Client: The site has a lone phenylalanine, on a helix near a methionine and a leucine. What protein is this?

Consultant: Ribose 1,5-bisphosphate isomerase. All structures and outcomes here are computed, with effects on binding judged from modelled interfaces, not measured.

Client: The target sequence is: MDIEDVMVRKERIEGLVLNWSPVKISNMHVDPLCVKAKVVIDTTGHDAEIAKIVERKMGKNLRTETGGVMGEKSMWAEVGEEEIIQNTREVYPGLIVAGMAANATCGSPRMGAIFGGMLLSGKRAAEIAMGLMENI

The starting minibinder is: QHPEFRFRPKSKKAALELLELLASFAVMAQALIDAADDDDDDDDDRRRRRFVLILGEEVKRGGGSSKPIYNIHLIVHRQ

Every substitution is in the binder, and the residues it touches are the target's. What about phenylalanine in place of Leu16, which touches Ala126, Glu127 and Met130, and glutamate in place of Asp38, which pairs with Arg110?

Consultant: Predicted affinity is about the same. The ring meets the same helical patch and the salt bridge survives, so the baseline, our best design so far, stays.

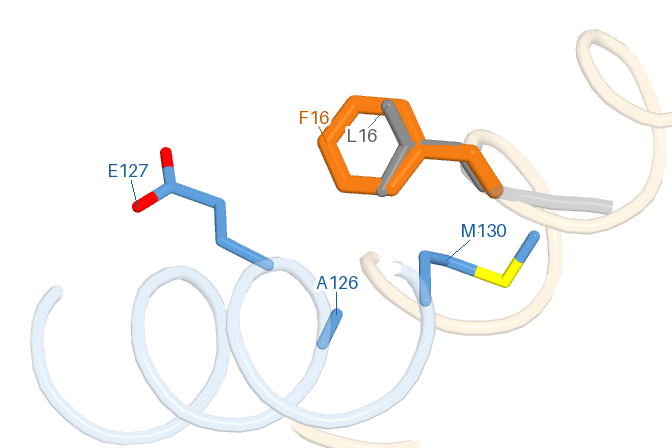
Phenylalanine in place of Leu16 by the target's Ala126, Glu127 and Met130, with old side chains gray, new orange and target residues blue. Dashes in these pictures mark polar contacts in a single prediction; the text goes by what most predictions agree on, which may be fewer bonds.

Client: Isoleucine in place of Val27, which sits against Thr43, Ala98, Gly99 and Met118, and glycine in place of Ala31, against Met100 and Met118?

Consultant: The modelled interface holds level. Isoleucine also reaches Ser121, while glycine only grazes its partners; gain and loss may cancel.

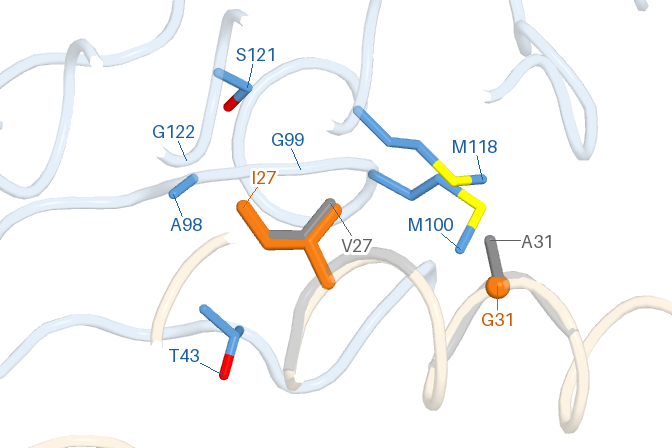
Isoleucine and glycine in place of Val27 and Ala31, near the target's Thr43, Met100 and Met118.

Client: Arginine in place of Lys12, isoleucine in place of Leu32, tyrosine in place of Arg50 and glutamate in place of Gln79? The originals respectively pair with Glu134, touch Phe115, pair with Asp47 and Glu49, and brush Glu49.

Consultant: Predicted affinity hardly moves. The first two keep their contacts, and glutamate finds no steady partner. Tyrosine packs on Thr44 and Glu49 without salt bridges, suggesting those are dispensable.

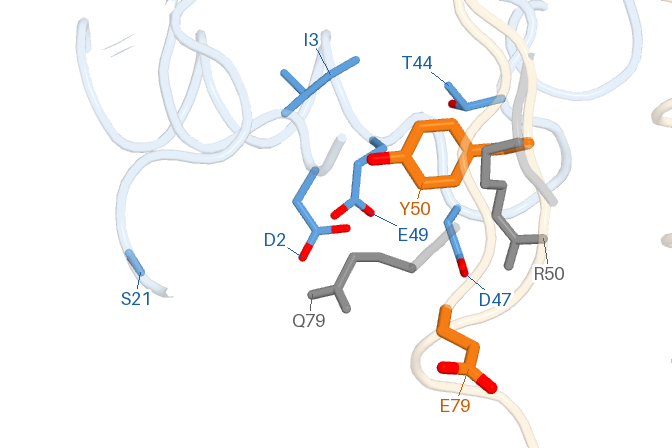
Tyrosine and glutamate in place of Arg50 and Gln79, near the target's Thr44, Asp47 and Glu49.

Client: Glutamate in place of Gln30, which lies on Thr44 and Gly45, and valine in place of Asp34, on His46 and Met100?

Consultant: The modelled interface deteriorates. Glutamate hydrogen-bonds to Gly45's backbone but leaves Thr44, and valine leaves His46. A poorer fit to this target loop may be responsible.

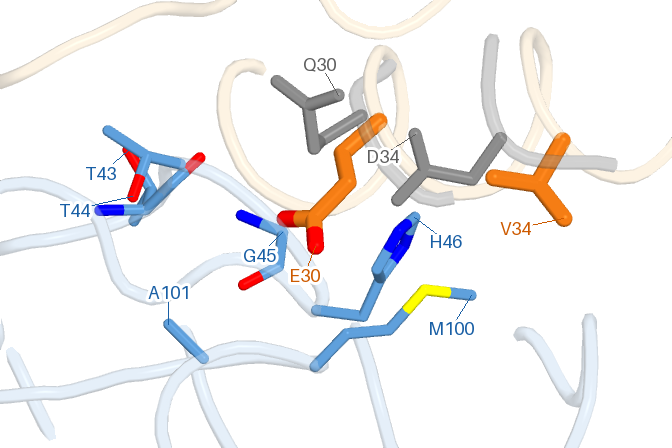
Glutamate and valine in place of Gln30 and Asp34, near the target's Thr44, Gly45 and His46.

Client: Asparagine in place of His77, and glutamate in place of Arg78? The histidine hydrogen-bonds to Met1 and Glu49 and packs on Asp2 and Ile3; the arginine skims Met1 and Asp2.

Consultant: Predicted affinity stays level. Asparagine keeps only Asp2, but glutamate pairs its backbone with Met1, perhaps compensating.

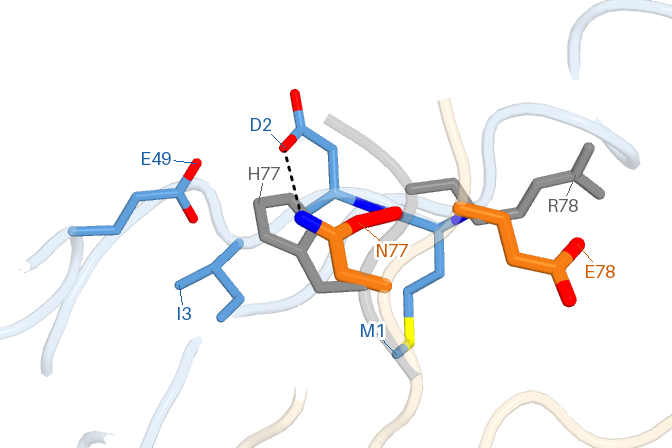
Asparagine and glutamate in place of His77 and Arg78, near the target's Met1, Asp2 and Glu49.

Client: Methionine in place of Phe51, whose backbone bonds to Thr43, and histidine in place of Gly56, which grazes Lys36, Ala37, Lys38 and Met133?

Consultant: The modelled interface is much as before. Methionine adds backbone pairing with Thr43 and Thr44, and histidine rests on Lys36 and Ala37, to no evident benefit.

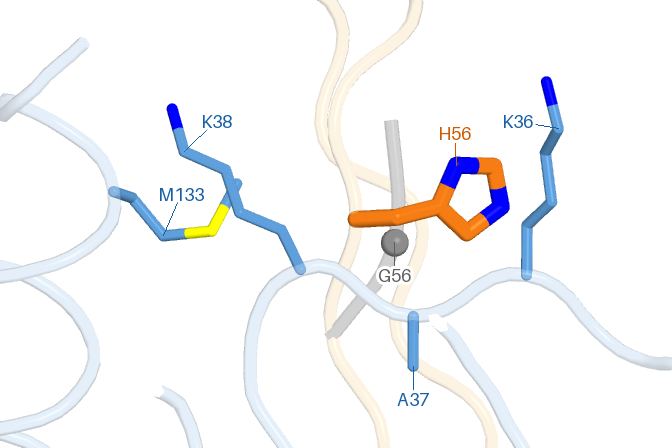
Histidine in place of Gly56, near the target's Lys36, Ala37 and Lys38.

Client: Valine in place of Leu19, which touches Ala126 and Met130, and tyrosine in place of Leu32, beside Phe115?

Consultant: There is little change in predicted affinity. Valine loses Met130 and tyrosine scarcely meets Phe115, so some looser packing seems tolerable.

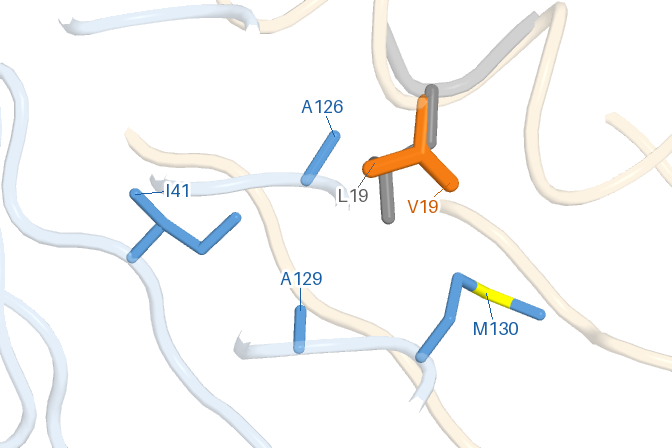
Valine in place of Leu19, near the target's Ala126 and Met130.

Client: Isoleucine in place of His2, which touches Met1 and Trp20, and methionine in place of Ser24, which hydrogen-bonds to Leu119's backbone?

Consultant: Predicted affinity is similar. Isoleucine trades Trp20 for Leu33. Flexible methionine lies along Leu119, Gly122 and Lys123, possibly offsetting the lost bond.

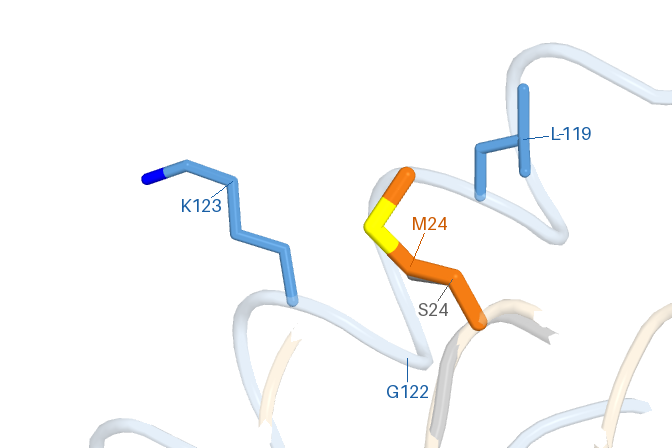
Methionine in place of Ser24, near the target's Leu119, Gly122 and Lys123.

Client: Valine in place of Ala15, phenylalanine in place of both Ser24 and Leu32, and threonine in place of Ile75? Those touch Met130, Leu119, Phe115 and Leu18, respectively.

Consultant: The modelled interface deteriorates sharply. Valine keeps Met130, the binder's Phe24 meets Phe115, Met118 and Leu119, its Phe32 moves to Ala113, and threonine nearly loses Leu18. Rigid rings may disturb the helix packing, though no substitution is isolated.

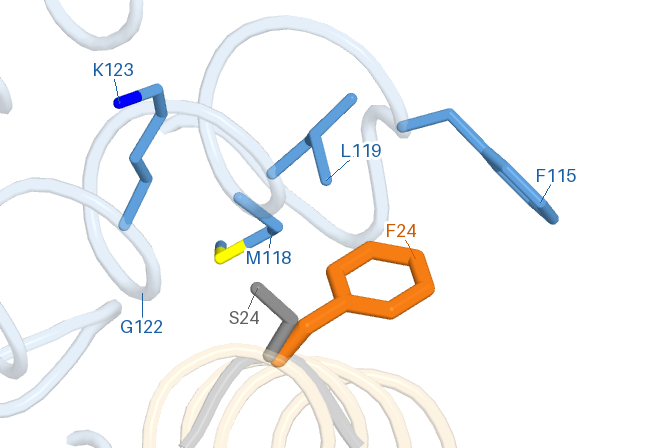
Phenylalanine in place of Ser24, near the target's Phe115, Met118 and Leu119.

Client: Tryptophan in place of Leu16, isoleucine in place of Gln30, aspartate in place of Ala35 and proline in place of Ile54? The first two touch the Ala126 patch and Thr44 loop; Ala35 skims Ala113, and Ile54 packs on the target's Leu16, Val35 and Ala37.

Consultant: Predicted affinity is far lower, and the binder shifts. Tryptophan loses Ala126, isoleucine reaches Ile3 and Ile50, aspartate pairs with Lys38, and proline has no stable contact. Lacking a backbone NH, proline plausibly disrupts the binder strand that pairs with the target.

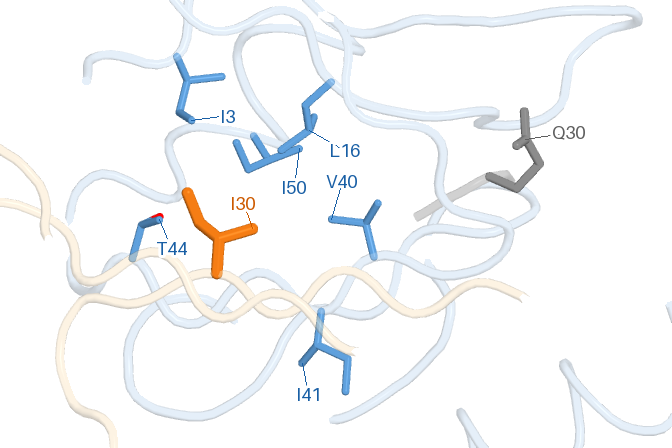
Isoleucine in place of Gln30 near the target's Ile3, Thr44 and Ile50, with the old binder overlaid on the new pose.

Client: Valine in place of Leu16, glutamate in place of Leu19, proline in place of Glu20 and asparagine in place of Ser24? Together these line the target helix from Leu119 to Met130.

Consultant: The modelled interface deteriorates severely, and no reliable placement emerges. Proline within a helix and charge on a hydrophobic face are both plausible causes.

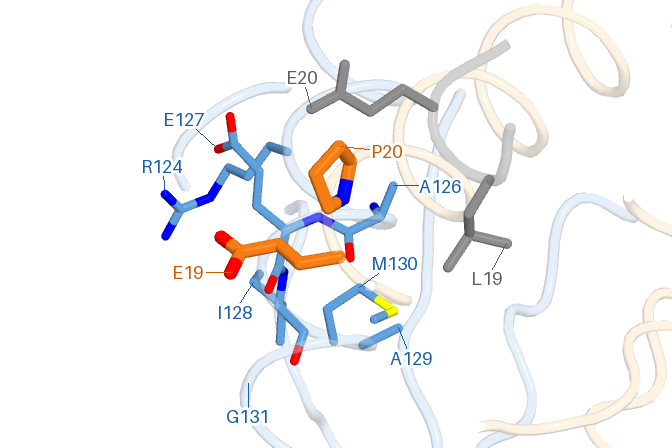
Glutamate and proline in place of Leu19 and Glu20, overlaid on the earlier pose near the target's Ala126, Glu127 and Met130.

Client: Arginine in place of Lys12, aspartate in place of Glu20, alanine in place of Ser24 and asparagine in place of Gln30? They currently meet Glu134, Lys123 and Ala126, Leu119, and the Thr44 loop.

Consultant: Predicted affinity is lower. Arginine keeps its salt bridge and aspartate gains one with Lys123, but alanine loses the hydrogen bond. Asparagine bonds to Thr43's backbone, leaving Thr44 and Gly45. The shorter side chains may cover too little.

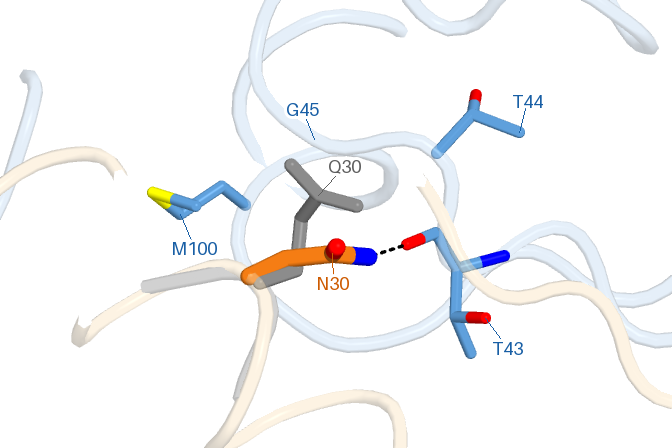
Asparagine in place of Gln30, near the target's Thr43, Thr44 and Gly45.

Client: Asparagine in place of Gln30 again, with threonine in place of Asp34, tyrosine in place of Arg48 and leucine in place of Tyr70? The last three touch His46 and Met100, Asp47 faintly, and Met130.

Consultant: The modelled interface deteriorates. Leucine adds Met133 and tyrosine finds no lasting partner, while asparagine and threonine let go of Thr44, Gly45 and His46. That loop again looks important.

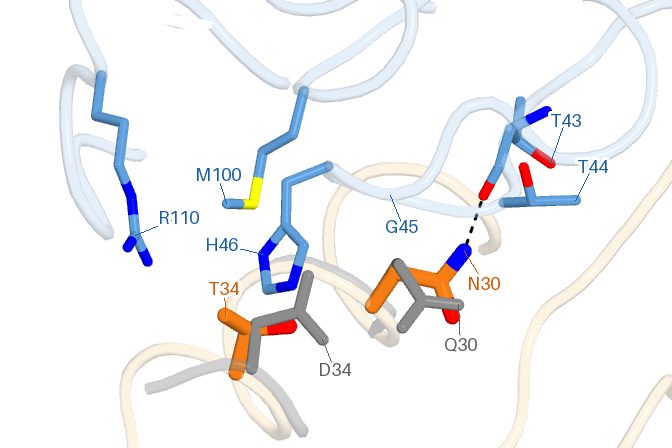
Asparagine and threonine in place of Gln30 and Asp34, near the target's Thr43, Gly45 and His46.

Client: Isoleucine in place of Glu4, which has no steady contact, and tyrosine in place of His77, among Met1, Asp2, Ile3 and Glu49?

Consultant: Predicted affinity is higher, and this becomes the baseline. Tyrosine packs on Met1, Ile3 and Glu49, still hydrogen-bonding to Glu49; isoleucine brushes Met1, Leu18 and Leu33. Better cover of this largely hydrophobic corner probably helps, though either substitution could be responsible.

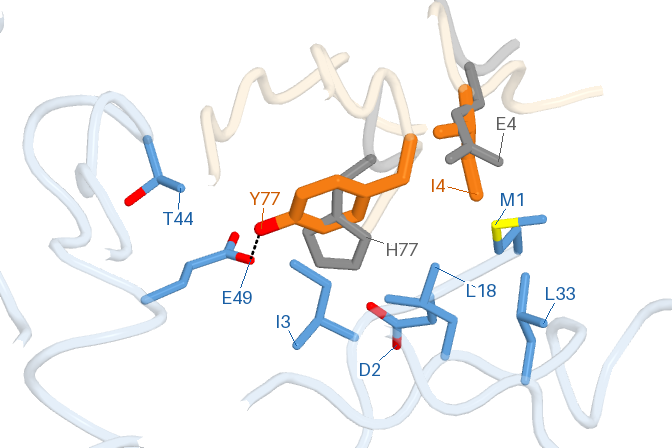
Tyrosine and isoleucine in place of His77 and Glu4, near the target's Met1, Ile3, Leu18 and Glu49.

Client: Isoleucine in place of Leu16, on Ala126, Glu127 and Met130, and aspartate in place of Ala23, on Gly122?

Consultant: Predicted affinity is lower than the new baseline's. Isoleucine retains only Met130. Aspartate bonds to Ala126's backbone, but burying charge where the helices approach so closely is probably costly.

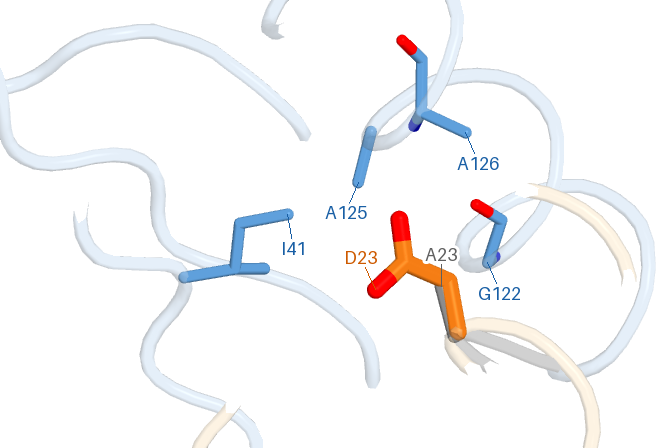
Aspartate in place of Ala23, near the target's Gly122 and Ala126.

Client: Lysine in place of Glu20, which sits near the like-charged Glu127, and aspartate in place of Glu58, which has no steady partner?

Consultant: The modelled interface is no better or worse. Aspartate stays free, and lysine forms a salt bridge with Glu127, perhaps too exposed to water to matter.

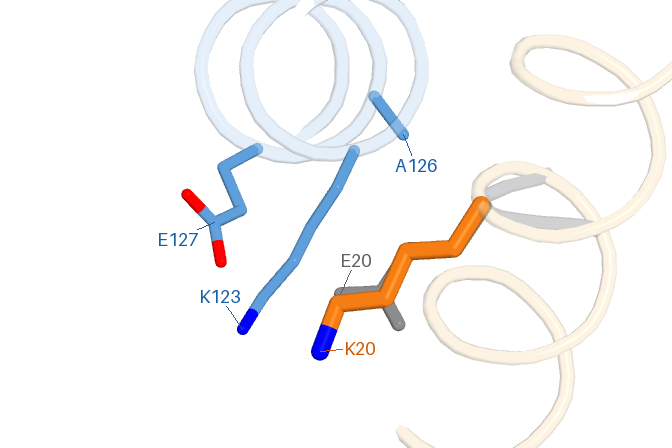
Lysine in place of Glu20, near the target's Lys123, Ala126 and Glu127.

Client: Tyrosine in place of both Leu19 and Leu53, leucine in place of Val52 and asparagine in place of Gln79? Both leucines touch Ile41, Leu19 also Ala126 and Met130; Val52 touches Ile3 and Ile50, and Gln79 Glu49.

Consultant: Predicted affinity is much lower. The binder's Tyr19 keeps only Met130, and its Tyr53 still pairs with Ile41. Leucine adds the target's Leu16, and asparagine slips from Glu49. The added bulk may overcrowd the core.

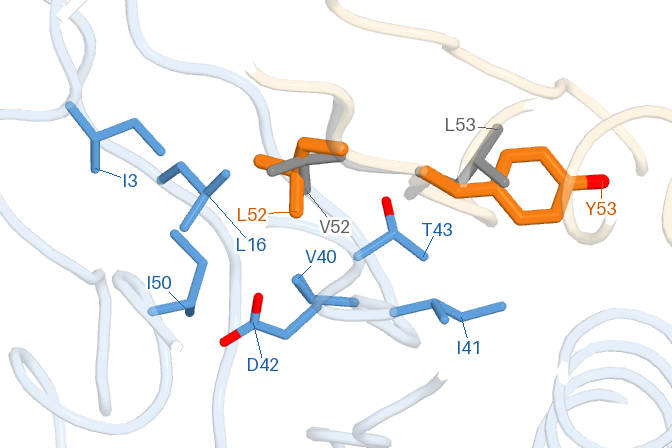
Leucine and tyrosine in place of Val52 and Leu53, near the target's Ile3, Ile41 and Ile50.

Client: Glutamate in place of both Val59 and Lys60, lysine in place of Ser65 and histidine in place of Arg78? Only the arginine touches, lightly, at Met1 and Asp2.

Consultant: Predicted affinity is essentially unchanged. Histidine pairs its backbone with Met1, and the binder's Glu59 grazes Lys36. The loop substitutions probably lie too far out to matter.

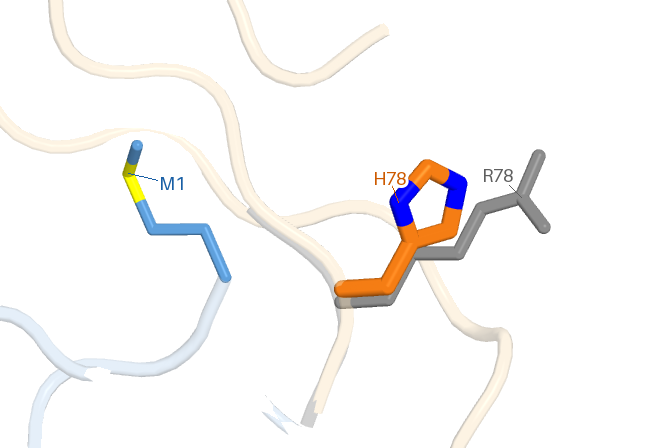
Histidine in place of Arg78, beside the target's Met1.

Client: Threonine in place of Val27, glutamate in place of Asp44, and aspartate in place of both Gly56 and Glu57? Val27 sits against Thr43, Ala98, Gly99 and Met118, Asp44 is free, Gly56 skims Ala37, and Glu57 touches Lys38.

Consultant: The modelled interface improves, giving a new baseline. Threonine, shaped like valine, keeps the packing and hydrogen-bonds to Met118's backbone. The binder's Asp56 rests on Ala37, its Asp57 touches Met133 and forms a salt bridge with Lys38, and glutamate stays free. These polar contacts may share the credit.

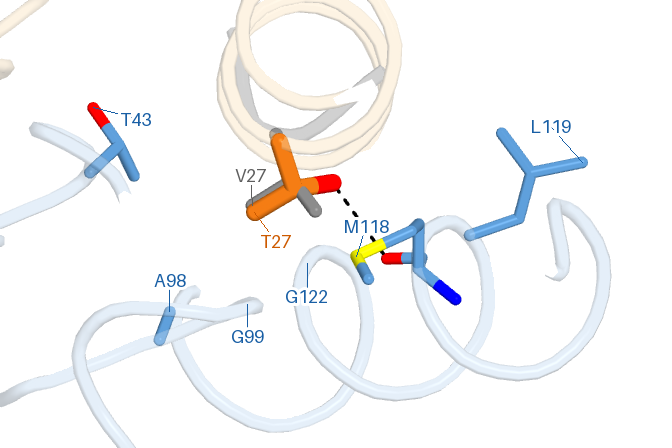
Threonine in place of Val27, near the target's Thr43, Ala98, Gly99 and Met118.

Client: Which design is best overall?

Consultant: That one, with predicted affinity far higher than at the start. It carries Ile4, Thr27, Glu44, Asp56, Asp57 and Tyr77: QHPIFRFRPKSKKAALELLELLASFATMAQALIDAADDDDDDDEDRRRRRFVLILDDEVKRGGGSSKPIYNIHLIVYRQ

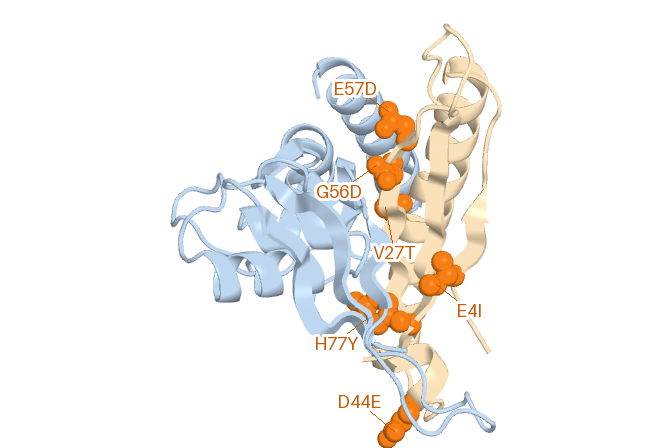
The final complex, target pale blue and binder pale orange, with side chains changed from the start as orange spheres.

Client: So what does this target want?

Consultant: The predictions favor a binder strand, positions 51 to 55, whose backbone bonds along the target's Lys38 to Thr43, with aliphatic side chains at 52 to 55. Alongside, the binder helix suits hydrophobic residues at 16 and 19, small alanine at 23, threonine at 27, and Gln30 and Asp34 against the target's Thr44 to His46 loop. At the edges, they favor binder Ile4 and Tyr77 near the target's Met1, and Asp57 by its Lys38.

They disfavor proline in the contacting helix or strand, charge at 19 or 23, and several bulky additions together, while exposed salt bridges alone seem to offer little. Since substitutions come in groups, each positional preference remains an inference.